The starting design was a nanobody modelled against a YdhG-like domain-containing protein from Chloroflexota. Every structure and every statement about binding here comes from computational prediction rather than measurement.

Target sequence: MPLHQDSPTVLSVIDGMTKKRRALVMRLREIVLSLGGVEERTLYDHFCREWTPAFYTRGTQLCHVHDFGADLRATMFVGMKTLEPFIMASDGLSLENHRMVAETPAPRNTKELRMPITSMKDVDEFVALVRVKWEFVHRAGV

Starting nanobody: DVQLVESGGGLVQPGGSLRLSCAASESISSIKALAWYRQGPGEQRELVAVIILPEIIYYADSVKGRFTISRDNAKNMVYLLMSNLRPEDTAVYYCNRGPNGPWGQGTQVTVSS

In silico complex, binder last:
């Protein structure tokens, strides 16, 4: 039984974006899929009435991307007791990324990192965070 | 490949203080993030504190207000000043530049009456 009978593919959603946003989101997708063990799907956002690309590893959402028309935004959820300490201990992230994670509020013990994507630099900054989350999910341990 | 060697552990009573040191085999001035971790008996290794140049310091909730991380780039040293120690702070403490290792031998801290 299908989960969403007429849900589009991630590629078809990206194809509907402007030329510049297509390039940005395709780059993001390419890097995220290259991490290995990543499943892509689309999620329906009832407020925007649009399907959004989302990426998962081992059942955990790595990130999702919204094209709001006015802006393009990538989002990653960070649990304060688990993923946040792992991110803050990573030495491969920019100061801007560390500051954003430290300063993002967590009203329910989960930070919602929202990053506007306007350039390939923004893509690179965002996927660096996604890579750390992927490492967290795939870490050796009990 | 920087090597980090922990020292300064020991036996202290509850409420006591202890300063841990981490000596680096080469310059740490270009290393952006340096951290202390600990692993108690039968537990997973957990982050205690991280210092991120130039200005970000982050502490685990369990040690906030009691522990202070600092670094001295000129001496290639990282420190953890532990105050108001509790039995649950008993662990092997590790210094590292990331969460994934490699890990040194660590330094044992034991808090007991």
């Amino acid at each position: 039984m299908p989960l969403h009978q007429d849900s589009p593919t991630v590629l078809s959603v990206i194809d509907g974006m402007t030329k510049k946003r297509r390039a940005l989101v395709m780059r993001l997708r390419e890097i995220v899929l290259s991490l290995g063990g990543v499943e892509e799907r689309t999620l329906y956002d009832h407020f925007c009435r649009e399907w959004t690309p989302a990426f998962y590893t081992r059942g955990t959402q790595l990130c999702h991307v919204h094209d709001f028309g006015a802006d393009l935004r990538a989002t990653m959820f960070v649990g304060m007791k688990t993923l946040e300490p792992f991110i803050m201990a990573s030495d491969g992230l920019s100061l801007e990324n560390h500051r954003m994670v430290a300063e993002t509020p967590a009203p329910r013990n989960t930070k919602e990192l929202r990053m506007p994507i306007t350039s390939m630099k923004d893509v690179d900054e965002f996927v660096a965070l996604v890579r750390v989350k992927w490492e967290f999910v795939h870490r050796a341990g009990v | 490949d920087v090597q980090l060697v922990e020292s300064g552990g020991g036996l202290v009573q509850p409420g006591g203080s202890l300063r841990l040191s981490c000596a680096a085999s080469e310059s740490i001035s270009s290393i952006k993030a340096l951290a202390w971790y600990r692993q108690g008996p039968g537990e997973q290794r957990e982050l205690v504190a991280v210092i991120i140049l130039p200005e970000i310091i982050y502490y685990a909730d369990s040690v906030k207000g009691r522990f202070t991380i600092s670094r001295d780039n000129a001496k290639n040293m990282v420190y953890l000043l532990m105050s108001n120690l509790r039995p649950e702070d008993t662990a092997v403490y590790y210094c590292n530049r990331g969460p994934n290792g490699p890990w040194g031998q660590g330094t044992q801290v034991t808090v007991s009456s």

Residues are numbered sequentially along each chain, not by an antibody scheme. The binder sat across two helical stretches of the target and the loop between them. In CDR2, V50 lay against target M88, I52 against H98, P54 against L95, I56 against H98 and R99, and Y58 against E84, P85 and M88. Framework L47 met target P85 and A89, while P99 in CDR3 met target F86 and A89. Salt bridges joined binder E55 to target R99 and binder R97 to target D91. This design was the first reference, the running best on which each trial was built and against which it was judged.

Trial 1, Y58K, was predicted to destabilize the complex greatly. The tyrosine had rested on target E84, P85 and M88, whereas the lysine variant could not be placed with confidence. Any attraction to E84 apparently failed to make up for the broad ring.

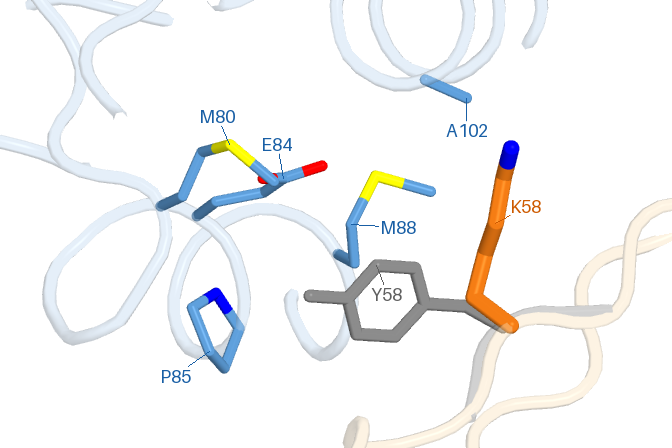
Y58K laid onto the reference pose, with the old side chain gray, the new one orange and target M80, E84, P85, M88 and A102 blue. These views use one predicted model apiece and draw its polar contacts as dashes; the text counts only contacts that most of the models share.

In trial 2, Y58H made the modelled interaction much weaker. No reliable binding geometry emerged. Histidine is aromatic, but was probably too small and polar to cover target P85 and M88 as tyrosine had.

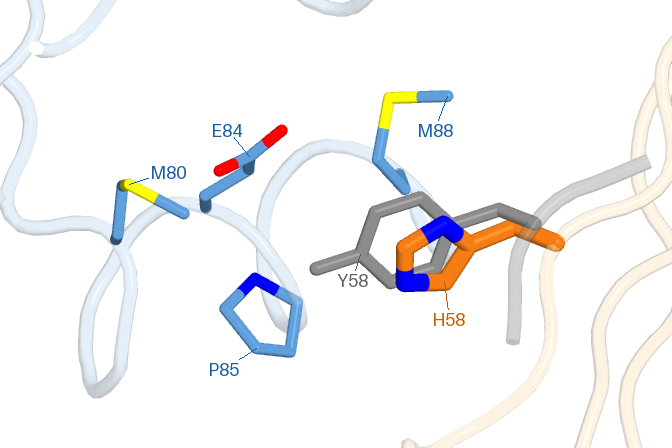
Y58H beside target M80, E84, P85 and M88.

Trial 3, I56R, was strongly disfavored by the calculation. Isoleucine had leaned on target H98 and R99, and with arginine the binder's placement became uncertain. A positive charge so near target R99 may have been repelled.

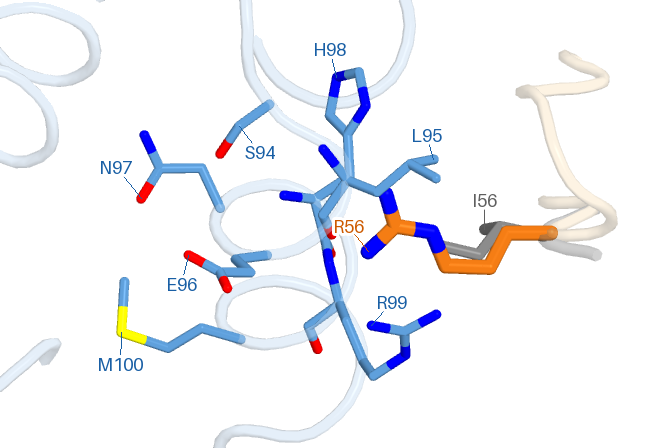
I56R laid onto the reference pose, with target residues S94 through M100.

With Y58E in trial 4, the modelled interface deteriorated sharply. No dependable pose remained, plausibly because glutamate both removed the ring from target P85 and M88 and brought a like charge up to E84.

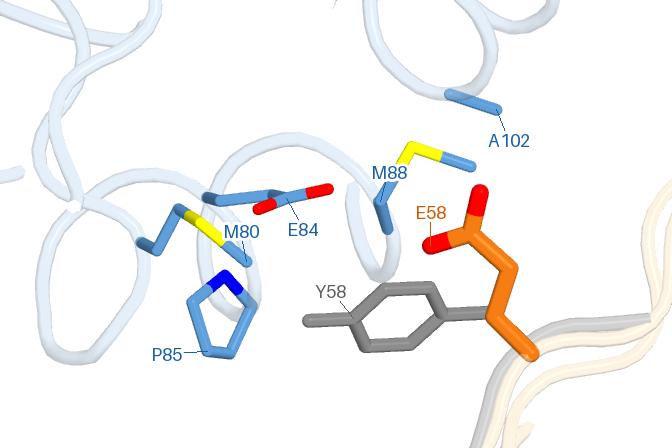
Y58E laid onto the reference pose, with target M80, E84, P85, M88 and A102.

Trial 5, I56V, was expected to hurt binding. The variant's orientation was unresolved. Valine is hydrophobic but a carbon shorter than isoleucine, which suggested that reaching target H98 and R99 mattered.

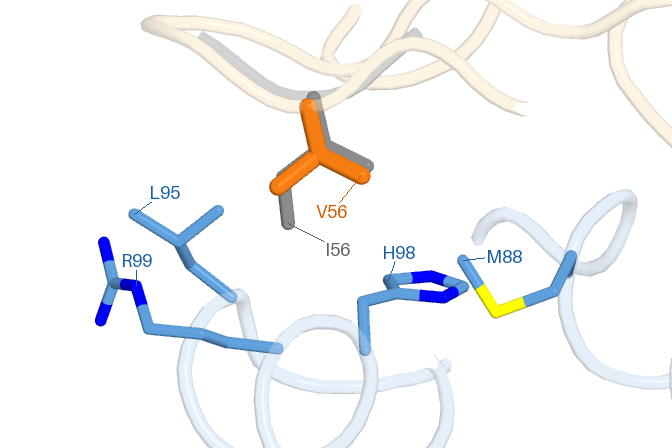
I56V beside target M88, L95, H98 and R99.

E55W, in trial 6, weakened the modelled interaction. Glutamate had paired with target R99, and the tryptophan variant had no trustworthy pose. The bulky indole may have been hard to accommodate, though this trial could not separate added size from lost charge.

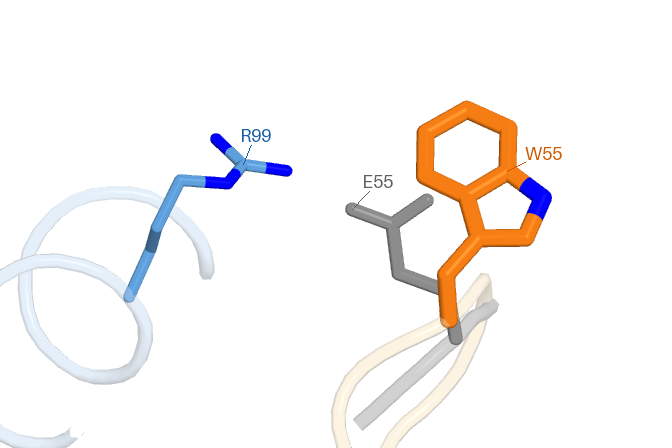
E55W beside target R99.

In trial 7, Y58N was predicted to destabilize the complex severely. The binder again lacked a well-defined position. Asparagine is neutral, so the likely problem shared by the mutations here was loss of the tyrosine's packing surface.

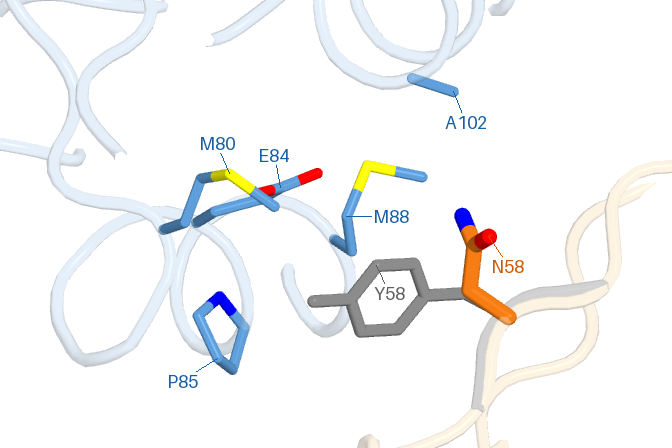
Y58N laid onto the reference pose, with target M80, E84, P85, M88 and A102.

Trial 8, A33V in CDR1, improved the modelled interface greatly. Alanine had only grazed target S90 and D91, while valine sat against A89 and D91. Its extra methyl groups probably filled space where the target's helix runs into the loop. The V33 design became the reference.

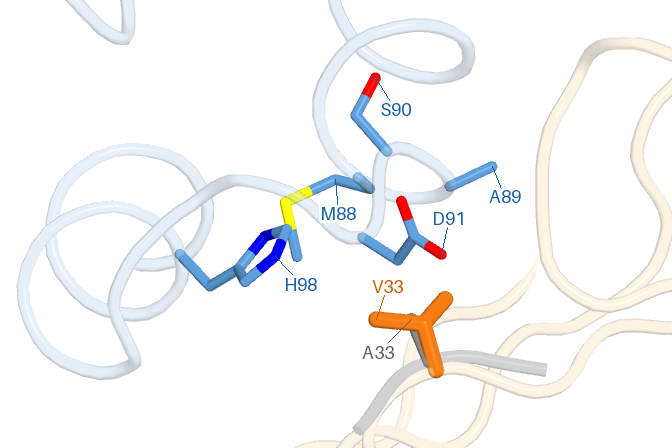
A33V beside target M88, A89, S90, D91 and H98.

In trial 9, E55D left the modelled interaction essentially unchanged. Aspartate kept the salt bridge to target R99, whose flexible side chain could presumably meet either acid. The reference retained E55.

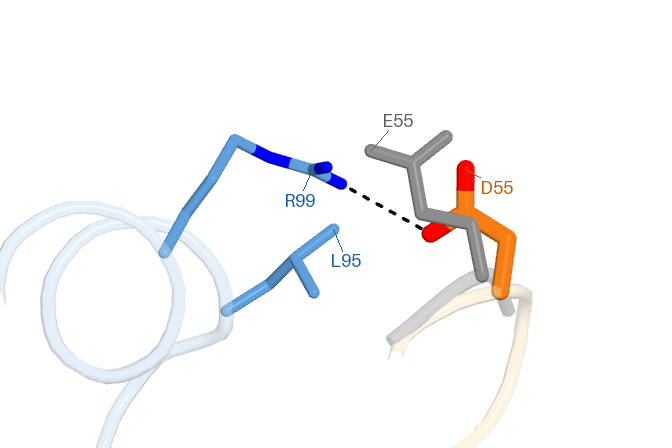
E55D beside target L95 and R99.

The calculation heavily disfavored Y58G in trial 10. In the current reference the tyrosine contacted target E84 and M88, and without it no convincing pose was found. Glycine offers no side chain for packing and may also have loosened the backbone.

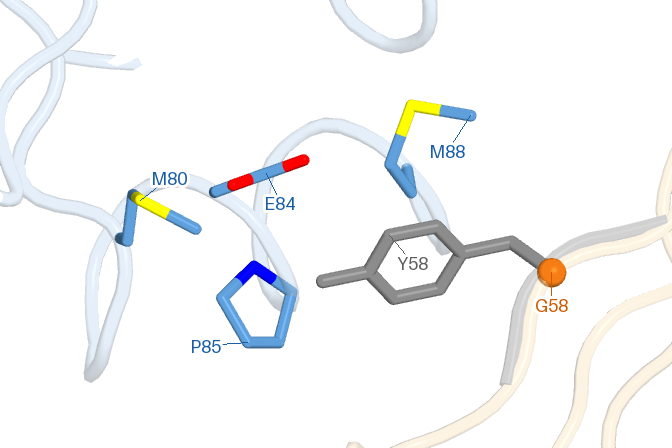
Y58G laid onto the reference pose, with target M80, E84, P85 and M88.

Trial 11, I56F, was predicted to stabilize the complex. Phenylalanine kept the isoleucine's contacts with target L95, H98 and R99 and extended to M88 and A102. Nearby, binder Y58 gained a hydrogen bond to target E84. The ring seemed to span this partly hydrophobic surface more fully, consistent with the loss seen for the shorter valine. F56 joined V33 in the reference.

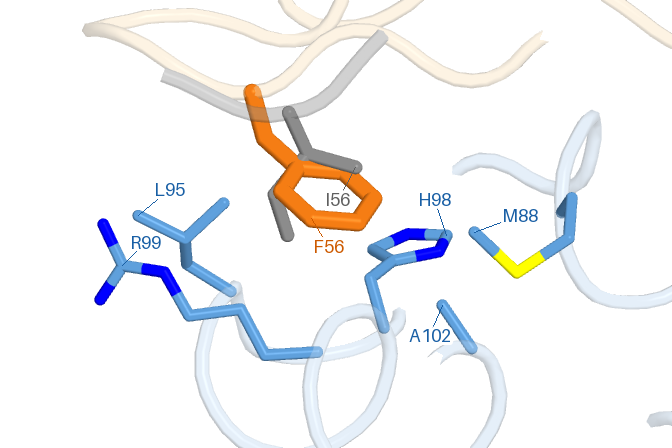
I56F beside target M88, L95, H98, R99 and A102.

K32H in CDR1, trial 12, made little difference to predicted binding. Lysine had donated a hydrogen bond to the backbone of target L93, whereas histidine merely brushed D91. The salt bridge from binder E55 to target R99 also disappeared, so neither polar link appeared essential. K32 stayed.

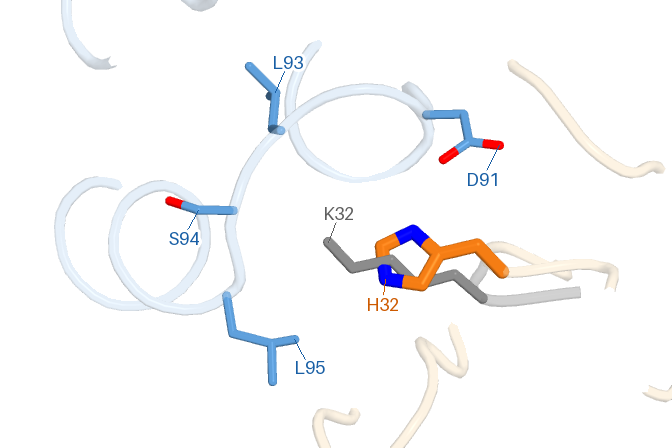
K32H beside target D91, L93, S94 and L95.

Trial 13 repeated Y58K on the V33 and F56 reference, and the modelled interaction became far weaker. Tyrosine had been hydrogen-bonded to target E84 and nestled against E84, M88 and A102, while the lysine variant could not be reliably positioned. The gains elsewhere had evidently not made the ring dispensable.

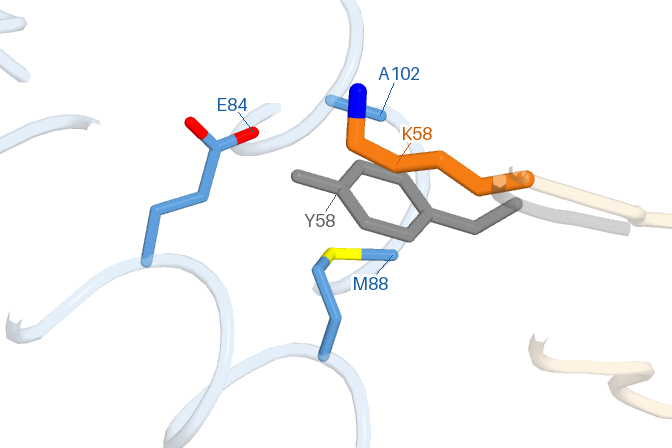
Y58K beside target E84, M88 and A102.

Trial 14, G98S in CDR3, was expected neither to help nor to hurt. Serine, like glycine, made only glancing contact with target A89. Binder E55 again lost its pairing with target R99 at no apparent cost, and the reference kept G98.

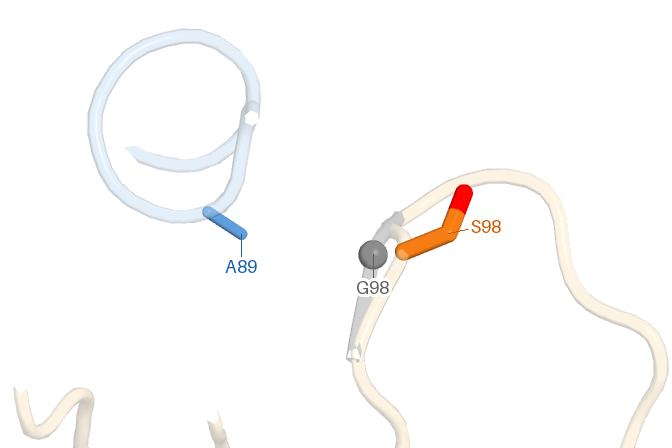
G98S beside target A89.

With G98F in trial 15, the modelled interface deteriorated. Phenylalanine pressed against target A89, S90 and D91, far beyond the reach of glycine, but neighboring binder P99 lost its hold on target F86 and A89. The added bulk seems to have displaced contacts worth more than those it made.

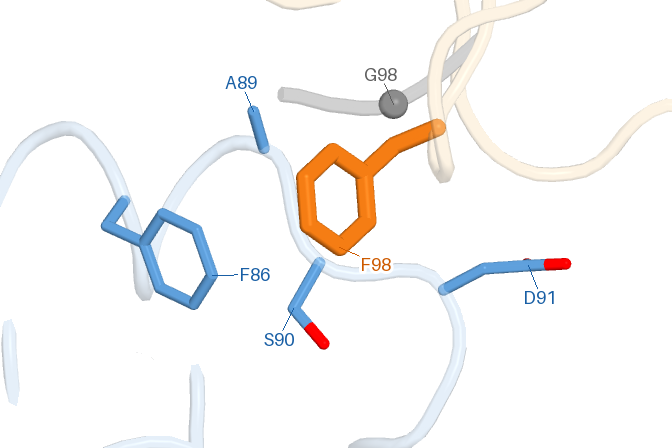
G98F beside target F86, A89, S90 and D91.

Trial 16 combined F56P, R97I and P99R, which together were predicted to destabilize the complex greatly. In the reference, binder F56 had covered target M88, L95, H98, R99 and A102, binder P99 had met F86 and A89, and binder R97 by then only skimmed A89. The variant had no credible pose. Disturbing two packing sites at once was a plausible cause, but no single mutation could be blamed.

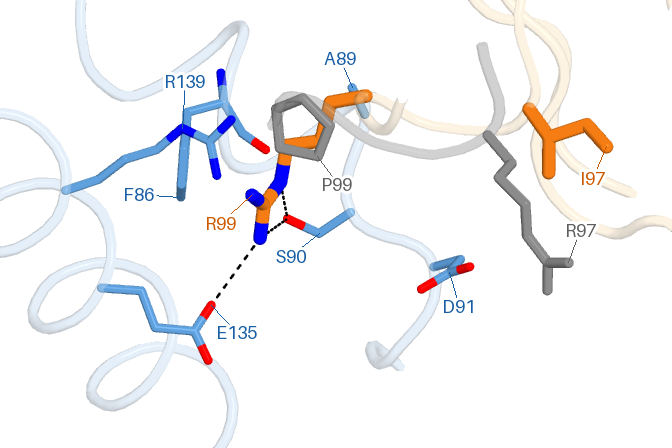
P99R and R97I beside target F86, A89, S90, D91, E135 and R139.

Trial 17 combined L53G, F56Y and P99N, and the modelled interaction grew stronger. Binder N99 preserved the proline's packing against target F86 and A89, and added a hydrogen bond to the F86 backbone and a backbone-to-backbone one with A89. Unlike proline, asparagine has hydrogen bond donors in both its side chain and its main chain.

CDR2, meanwhile, gave up contacts. Binder L53 had scarcely reached target L95, and G53 had no lasting contact, while Y56 lay against only target L95 and R99. Binder V50 lost contact with target A89, P54 lost L95, and E55 lost its salt bridge to R99. The new hydrogen bonds may have outweighed these losses, but none of the three mutations was tested alone. All were carried forward.

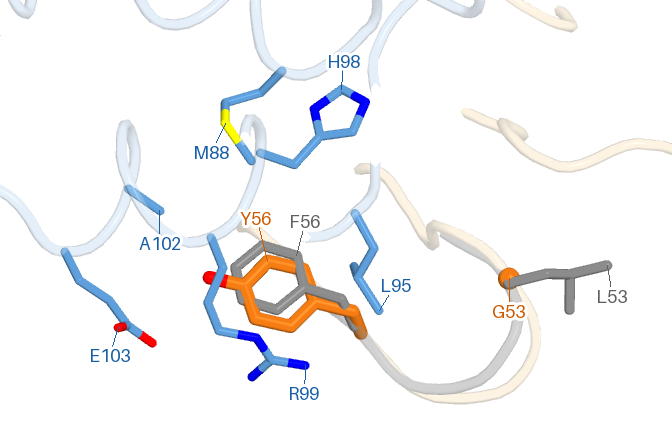
F56Y and L53G beside target M88, L95, H98, R99, A102 and E103.

This was the best design overall, differing from the start by A33V, L53G, I56Y and P99N. The calculation favored it far above the starting nanobody and modelled its interface with confidence.

Final nanobody: DVQLVESGGGLVQPGGSLRLSCAASESISSIKVLAWYRQGPGEQRELVAVIIGPEYIYYADSVKGRFTISRDNAKNMVYLLMSNLRPEDTAVYYCNRGNNGPWGQGTQVTVSS

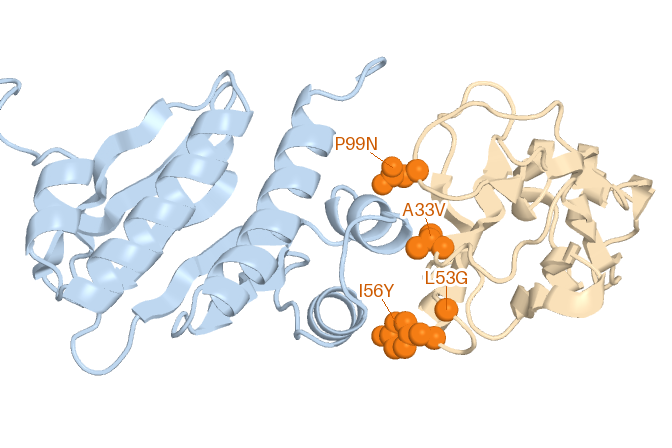
The whole final complex, with the target pale blue, the binder pale orange and side chains that differ from the start as orange spheres.

Against this target, the predictions most consistently favored tyrosine at binder position 58, lying on target E84, M88 and A102 and hydrogen-bonded to E84. They also favored valine at 33 against target A89 and D91, and a large uncharged side chain at 56 against target L95 and R99, where phenylalanine helped alone and tyrosine belonged to a favored combination. That combination included asparagine at 99, which engaged the target backbone at F86 and A89. Binder L47, V50 and I52 supplied hydrophobic contacts but were never varied, and the salt bridge from E55 appeared optional. The predictions argued against lysine, histidine, glutamate, asparagine or glycine at 58, a shorter or positively charged residue at 56, tryptophan at 55, and a bulky ring at 98, where glycine and serine were both tolerated.